Student: What surface does this minibinder cover? Its target is a galectin from a perch-like fish (Perciformes), possibly a single domain.

Target: METNNSLKPYFTAHCSQQHFLVRTSHVTSLTNQKQEQTETIPFRKELEEGLAVGRSITIKGVTNHTAQSLYVNLRVPDSSDIALHLNACLKKKVFVRNSFISGCWGPEETKLDSFPFTEGGYFEMIVLCESRQFRVAVNGQHQLDYKHRVQDLRRITQLEVLGDATLHAVNIL

Starting binder: MSPSERERRRQRRREVIPLLHWAAMILRRVRRALAAGAGGGELEDVRDDLDQVILILEMSIRILNE

This is the structural model for those sequences.
């Protein structure tokens, strides 16, 4: 379903060799994003073949007017482990990051220059998987880096979104 | 129950475990604040913490009922 897009219009003749390499990681259509679909929370999506360096997750939505928290989890489903727990607490304007590994929450990370969410406000969050860390941006502005605590990125195979928001789109590249 | 139904139920339980641990952590923080004689702004923090626990439990119930 999501892998049927042709990439010929996006490649020149000298790029045709790259086309056959790209087909294993095809990005489903971002070509027509005018009519975003509302997604239900709790939202879950498989990360096919797990995470890898260079993969990114884009989450677009609107927080509820009385929103207390928005949560984003990157899970290891063959266990209870959470490789990255993002908790945006709108009341306290704190953006908590942590991991749940082997039955325990680790140390919280909370350092932040400015809180990027507003009650009832639109947001676009991007989580980029880098070699040593996740990089998170909201509304086009970098917010935080989070060093990997779960090292085997291939085991991170599920995205989950919880909390007080209406999701318009979730794209995984 | 089919094998795939059993696996989905096990997975939902695994998903809820961290949420319940988190709720318990918040409740222990609340208990410490109340034992120390919380008042004023600290009571507002306790109320916010309790609201968060309620949300976590509601989310956990929803996950388990899927």
């Amino acid at each position: 379903m999501e892998t049927n897009n042709s990439l010929k219009p996006y490649f020149t003749a000298h790029c045709s060799q790259q086309h056959f390499l790209v087909r294993t990681s095809h990005v489903t259509s971002l070509t027509n994003q005018k009519q975003e679909q509302t997604e239900t929370i709790p939202f879950r999506k498989e990360l096919e073949e797990g995470l890898a360096v260079g993969r990114s997750i884009t989450i677009k939505g609107v927080t509820n007017h009385t929103a207390q928290s928005l949560y984003v989890n990157l899970r290891v489903p063959d266990s209870s482990d959470i490789a990255l727990h993002l908790n945006a607490c709108l009341k306290k304007k704190v953006f908590v990051r942590n991991s749940f590994i082997s039955g325990c929450w680790g140390p919280e990370e909370t350092k932040l220059d400015s809180f990027p969410f507003t009650e009832g406000g639109y947001f676009e969050m991007i989580v980029l998987c880098e070699s040593r860390q996740f990089r998170v941006a909201v509304n086009g502005q970098h917010q935080l880096d989070y060093k990997h605590r779960v090292q085997d990125l291939r085991r991170i195979t599920q995205l989950e979104v919880l909390g007080d928001a209406t999701l318009h789109a979730v794209n995984i590249l | 129950m089919s094998p795939s139904e059993r696996e989905r139920r096990r997975q939902r339980r695994r998903e809820v475990i961290p949420l319940l641990h988190w709720a318990a952590m918040i409740l222990r923080r609340v208990r410490r604040a109340l034992a120390a004689g919380a008042g004023g702004g600290e009571l507002e923090d306790v109320r916010d913490d309790l609201d968060q626990v309620i949300l976590i439990l509601e989310m956990s119930i929803r996950i388990l009922n899927e």

Tutor: Its two helices lie across the target's beta strands and neighbouring loops, where aromatic Tyr71, Phe100 and Trp105 sit among charged residues such as Arg44 and Lys92. Every structure and outcome we discuss is computed, not measured. Each trial mutates the template, the best binder so far.

Student: Binder Leu55, in helix 2, rests on target Tyr71. What's the likely effect of p.Leu55Phe?

Tutor: A large gain in binding is predicted, so this becomes the template. The binder shifts, and Phe55 touches target Gln68, Ser69, Gly163 and Asp164 as well as Tyr71. A broad, flat ring probably covers this patch better.

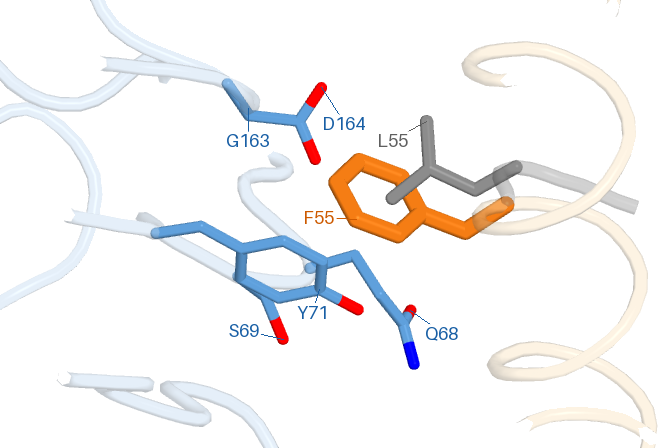
The p.Leu55Phe site with target Gln68, Ser69, Tyr71, Gly163 and Asp164; close-ups show the old side chain gray, the new one orange and target residues blue. Each close-up shows one of several predicted models, with close polar atoms joined by dashes; only those that persist from model to model count as bonds in the text.

Student: Met25, in helix 1, lies against target Trp105. What is the net effect of p.Met25Lys?

Tutor: A predicted net loss in binding. The binder sits differently, with Lys25 against target Cys104. Giving up a nonpolar contact with tryptophan may be costly in this setting.

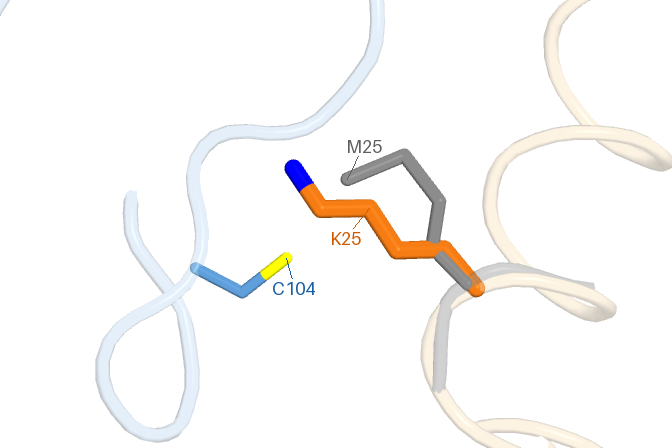
The p.Met25Lys site and target Cys104, with the old binder laid onto the new pose.

Student: Asp48, in helix 2, grazes target Gln68 and Lys92. Is p.Asp48Ser a gain-of-affinity substitution?

Tutor: No, predicted affinity is about unchanged. Ser48 only brushes Lys92, so there was probably little to lose.

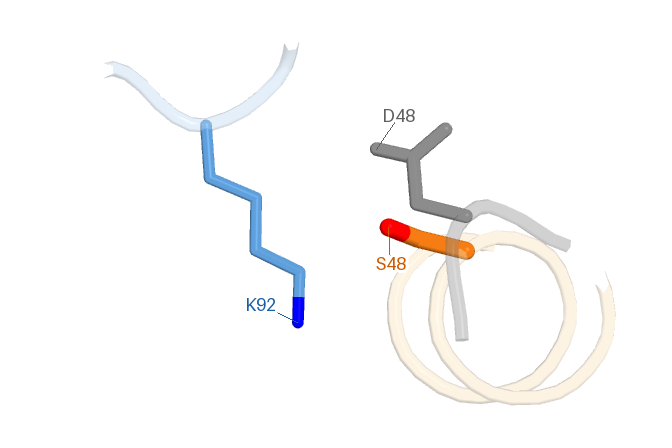
The p.Asp48Ser site beside target Lys92.

Student: Met59, in helix 2, contacts target Tyr71 and Leu162. What is p.Met59Gln likely to do?

Tutor: It is expected to improve binding, and it joins the template. The pose shifts, and Gln59 hydrogen-bonds to the backbone of target Gly163, while binder Glu66 reaches target Pro42. An amide may suit that exposed backbone better than methionine does.

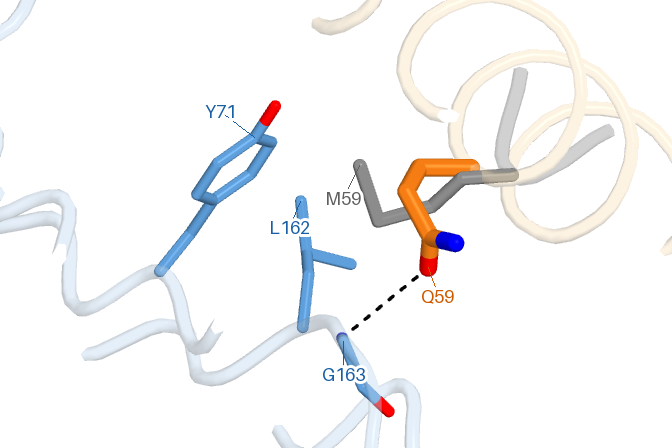
The p.Met59Gln site with target Tyr71, Leu162 and Gly163.

Student: Arg62, in helix 2, touches target Ile41 and Pro42 and hydrogen-bonds to Ile41's backbone. What is the net effect of p.Arg62Lys?

Tutor: Essentially none is predicted, so the template keeps arginine. Lys62 retains only the Pro42 contact, suggesting that the hydrogen bond adds little.

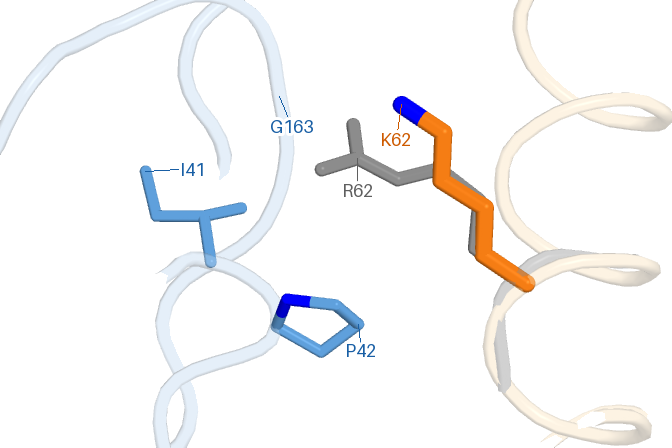
The p.Arg62Lys site with target Ile41, Pro42 and Gly163.

Student: Ile26, in helix 1, has no steady contact with the target. Does p.Ile26Leu raise affinity?

Tutor: No, predicted affinity falls sharply, and no reliable binding arrangement emerges. The contacts don't explain this, though isoleucine's shape might matter to packing within the binder.

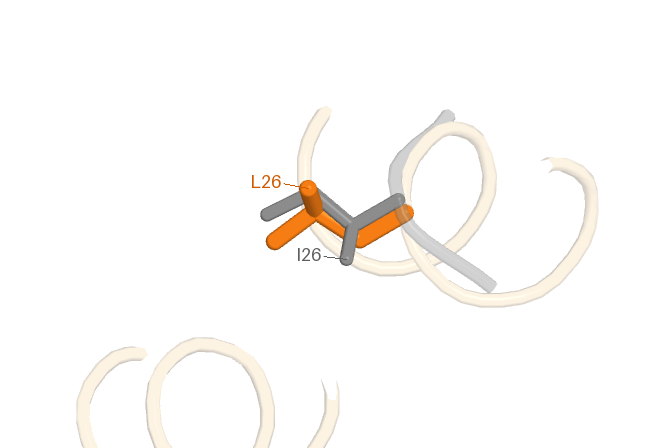
The p.Ile26Leu variant laid onto the earlier pose, with no target residue near enough to draw.

Student: Ala24, in the same helix, also lacks a lasting target contact. What's the likely effect of p.Ala24Ile?

Tutor: No real change is expected. Ile24 finds no steady partner either, so the extra bulk presumably stays clear of the interface.

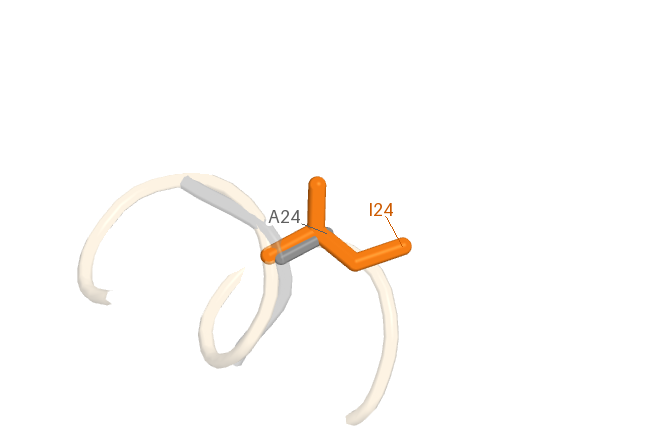
The p.Ala24Ile site, with no target residue near enough to draw.

Student: Phe55 covers target Tyr71 and the surrounding patch. What is the net effect of p.Phe55Arg?

Tutor: A large predicted loss, with the binder's placement left uncertain. Despite target Asp164 nearby, a flexible, charged chain seems a poor substitute for the ring.

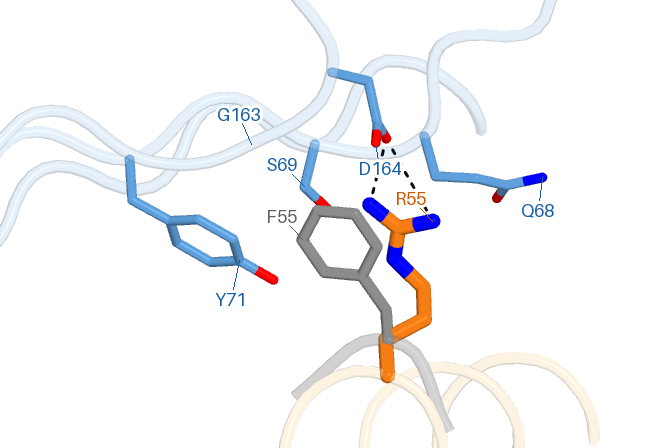
The p.Phe55Arg site with target Gln68, Ser69, Tyr71, Gly163 and Asp164.

Student: In helix 1, Arg12 touches the like-charged target Arg44. Binder Glu15 forms a salt bridge with Arg44, contacts target Arg75 and lies near target Glu160. Binder Gln59 bonds to target Gly163. Does p.Arg12Gln/p.Glu15Gln/p.Gln59Lys improve affinity?

Tutor: No, it is predicted to reduce affinity greatly, and no dependable pose appears. The salt bridge and the amide at 59 disappear together, so no single mutation can be blamed.

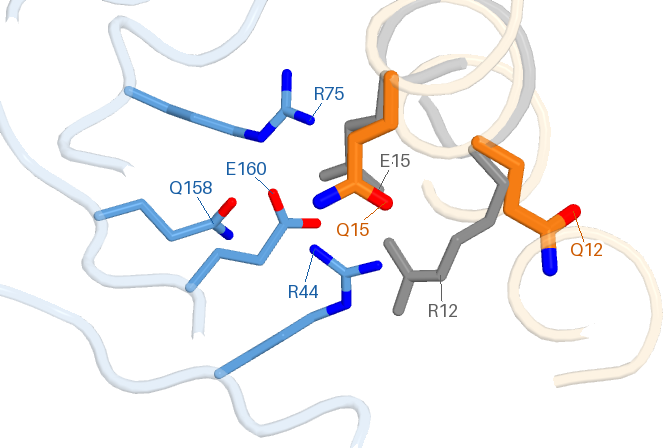
The p.Arg12Gln and p.Glu15Gln sites laid onto the earlier pose, with target Arg44, Arg75, Gln158 and Glu160.

Student: Arg14, in helix 1, forms a salt bridge with target Asp78 and contacts Ser79 and Ser80. Binder Phe55 and Gln59 both meet target Gly163. What's the likely effect of p.Arg14His/p.Phe55Leu/p.Gln59Pro?

Tutor: A large loss in binding is expected, with no convincing complex. Proline could distort helix 2, but losing the ring or the salt bridge might also contribute.

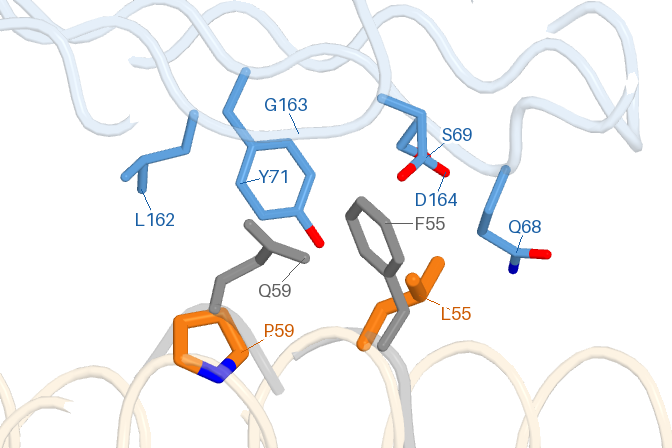
The p.Phe55Leu and p.Gln59Pro sites laid onto the earlier pose, with target Gln68, Ser69, Tyr71, Leu162, Gly163 and Asp164.

Student: Met25 rests on target Trp105, Gln52 in helix 2 skims target Gln68 and Asn87, and Arg62 meets target Ile41 and Pro42. What is the net effect of p.Met25Lys/p.Gln52Glu/p.Arg62Lys?

Tutor: A predicted net gain, and all three enter the template. Lys25 now forms a salt bridge with target Glu108, Glu52 hydrogen-bonds to target Gln68, Ser69 and Tyr71, and Lys62 touches Pro42. Alone, Lys62 was neutral and Lys25 hurt an earlier template. Glu52, a good hydrogen-bond acceptor, is therefore a plausible contributor, but its effect is not isolated.

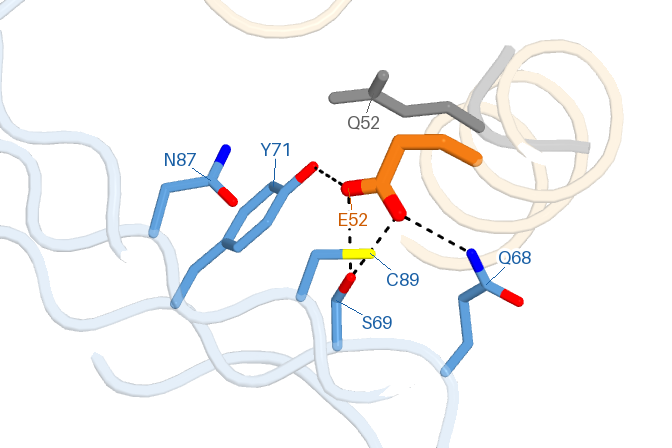
The p.Gln52Glu site with target Gln68, Ser69, Tyr71, Asn87 and Cys89.

Student: Phe55 still spans target Gln68, Ser69, Tyr71, Gly163 and Asp164. Is p.Phe55Tyr a gain-of-affinity substitution?

Tutor: No, modelled affinity drops. Tyr55 keeps Tyr71 and Gly163, adding a hydrogen bond to Gly163's backbone, but leaves the rest of the patch. Binder Glu52 also loses its bond to Gln68. Accommodating the hydroxyl may pull the ring out of position.

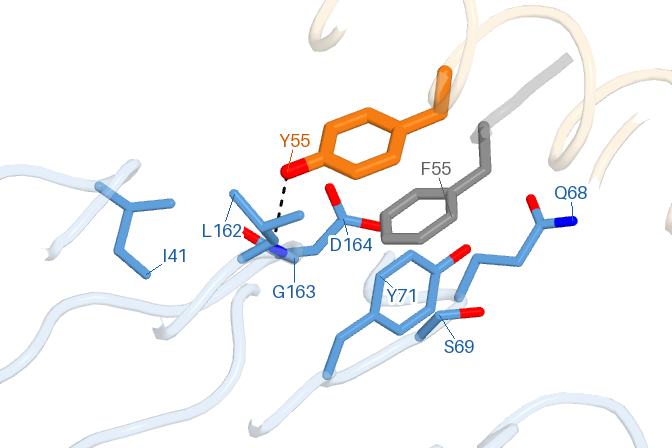
The p.Phe55Tyr site with target Ile41, Gln68, Ser69, Tyr71, Leu162, Gly163 and Asp164.

Student: Pro18, in helix 1, nestles against target Ser80, Ile82, Phe100 and Trp105, and its backbone hydrogen-bonds to Trp105. What's the likely effect of p.Pro18Phe?

Tutor: A large predicted loss in binding, without a trustworthy pose. Phenylalanine is probably too bulky for a hollow that compact proline fills.

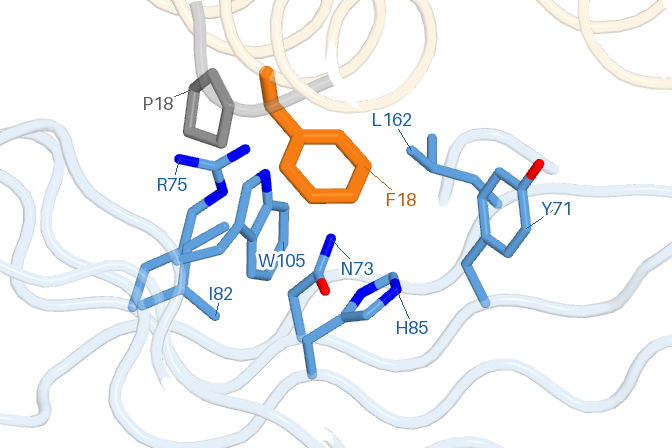
The p.Pro18Phe site with target Tyr71, Asn73, Arg75, Ile82, His85, Trp105 and Leu162.

Student: His21, in helix 1, touches target Phe100, and Phe55 covers the Tyr71 patch. Glu66, at the binder's end, meets target Pro42 and pairs with Arg44. What is the net effect of p.His21Ala/p.Phe55Ile/p.Glu66Asp?

Tutor: A large net loss in predicted binding. Ala21 still touches Phe100 and Asp66 keeps the salt bridge, though not the Pro42 contact. Ile55 reaches only target Gln68. The uncovered patch is a reasonable suspect, but the three effects can't be separated.

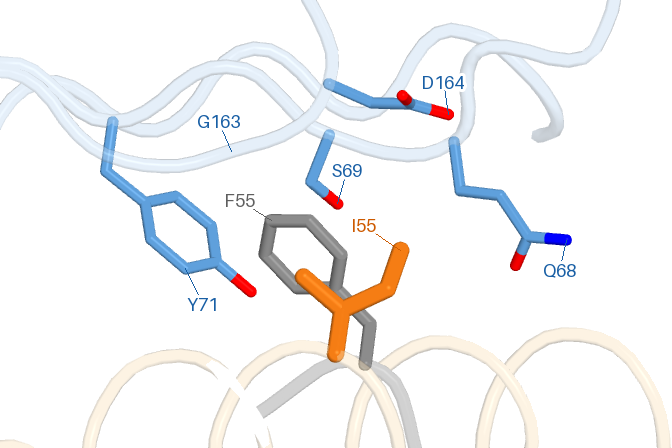
The p.Phe55Ile site with target Gln68, Ser69, Tyr71, Gly163 and Asp164.

Student: With Phe55 on that same patch, does p.Phe55Leu alone raise affinity?

Tutor: No, computed affinity is far lower. Leu55 touches target Tyr71, Gly163 and Asp164 but misses Gln68 and Ser69, and binder Pro18 loses its packing against target Ser80 and Trp105. The ring may help seat both helices.

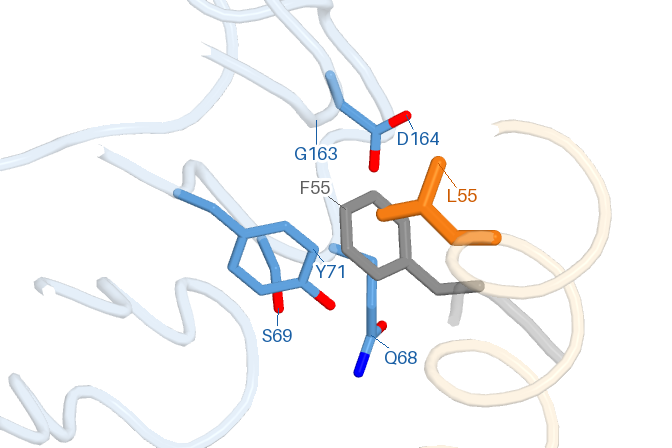
The p.Phe55Leu site with target Gln68, Ser69, Tyr71, Gly163 and Asp164.

Student: Gln11, in helix 1, just grazes target Gln158. What's the likely effect of p.Gln11Asn?

Tutor: No real change in binding is predicted. The shorter Asn11 has no steady partner, and nearby hydrogen bonds to target Arg75 and Pro77 lapse, apparently at little cost.

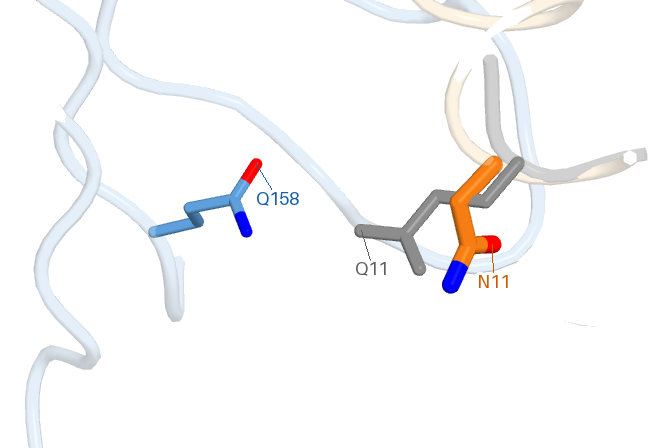
The p.Gln11Asn site beside target Gln158.

Student: Glu15 pairs with target Arg44 and contacts Arg75, close to the like-charged Glu160. What is the net effect of p.Glu15Gln alone?

Tutor: No net effect is predicted, so glutamate stays. Gln15 hydrogen-bonds to Arg44 and keeps the Arg75 contacts. Relief from Glu160's repulsion may offset the lost salt bridge.

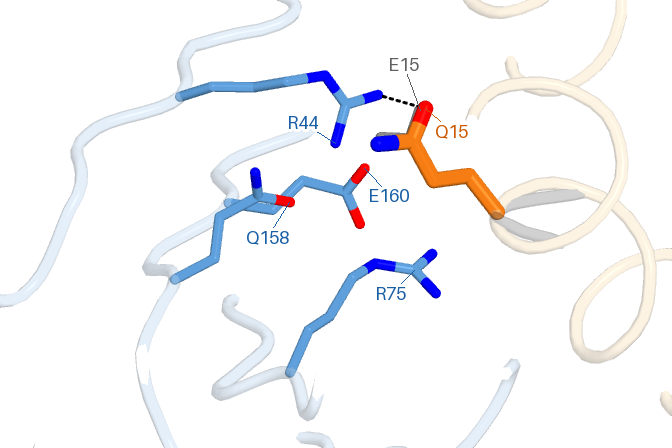
The p.Glu15Gln site with target Arg44, Arg75, Gln158 and Glu160.

Student: Besides Glu15's pairing with target Arg44, Arg29 in helix 1 lies near the like-charged target Lys92, and Glu52 bonds to target Gln68, Ser69 and Tyr71. Does p.Glu15Arg/p.Arg29Ala/p.Glu52Asp improve affinity?

Tutor: No, predicted affinity falls greatly, and the binder finds no reliable position. Arg15 would face the target's arginines, and Asp52 may be too short to reach its partners, but neither is tested alone.

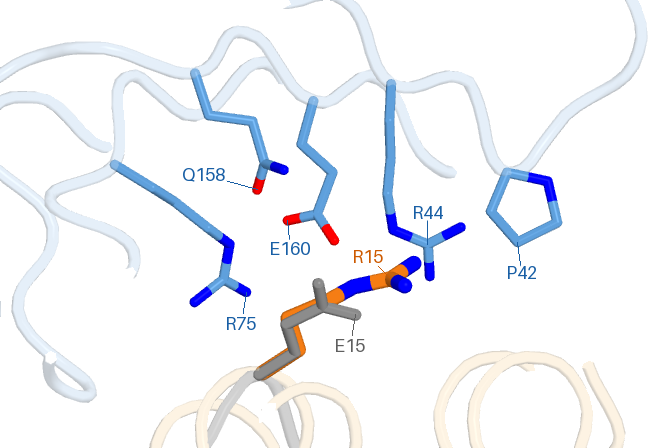
The p.Glu15Arg site laid onto the earlier pose, with target Pro42, Arg44, Arg75, Gln158 and Glu160.

Student: Which design comes out best?

Tutor: The one carrying p.Met25Lys/p.Gln52Glu/p.Leu55Phe/p.Met59Gln/p.Arg62Lys. It is predicted to bind far better than the start, with a confidently modelled interface.

Final binder: MSPSERERRRQRRREVIPLLHWAAKILRRVRRALAAGAGGGELEDVRDDLDEVIFILEQSIKILNE

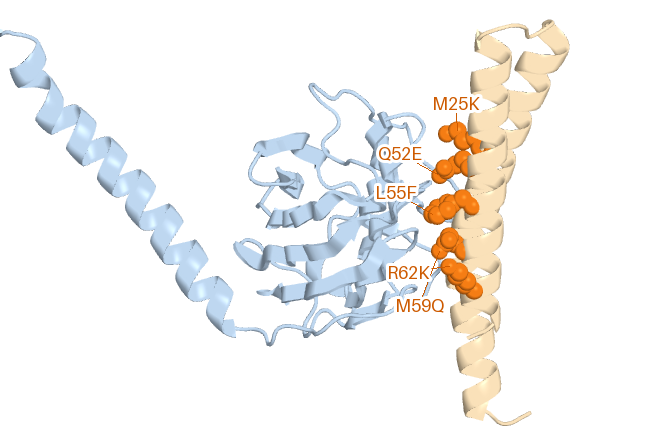
The whole final complex, with the target pale blue, the binder pale orange and side chains that differ from the start as orange spheres.

Student: So what does this target want from a binder?

Tutor: In helix 2, the predictions favor phenylalanine at 55, spread over target Tyr71 and its neighbours, and glutamine at 59, bonding to target Gly163's backbone. They also favor Glu52, bonding to target Gln68, Ser69 and Tyr71, with Lys25 facing target Glu108, though only as part of a combination.

In helix 1, they favor compact Pro18 against target Ile82, Phe100 and Trp105, which binder Trp22 also touches, and either glutamate or glutamine at 15 beside target Arg44. Binder positions 11, 24, 48 and 62 tolerate the mutations tried.

They disfavor leucine, tyrosine or arginine at 55, a bulky ring at 18 and leucine in place of Ile26. Arg15, Asp52, Ile55, Lys59 and Pro59 also warrant caution in the binder, although each appears only alongside other mutations.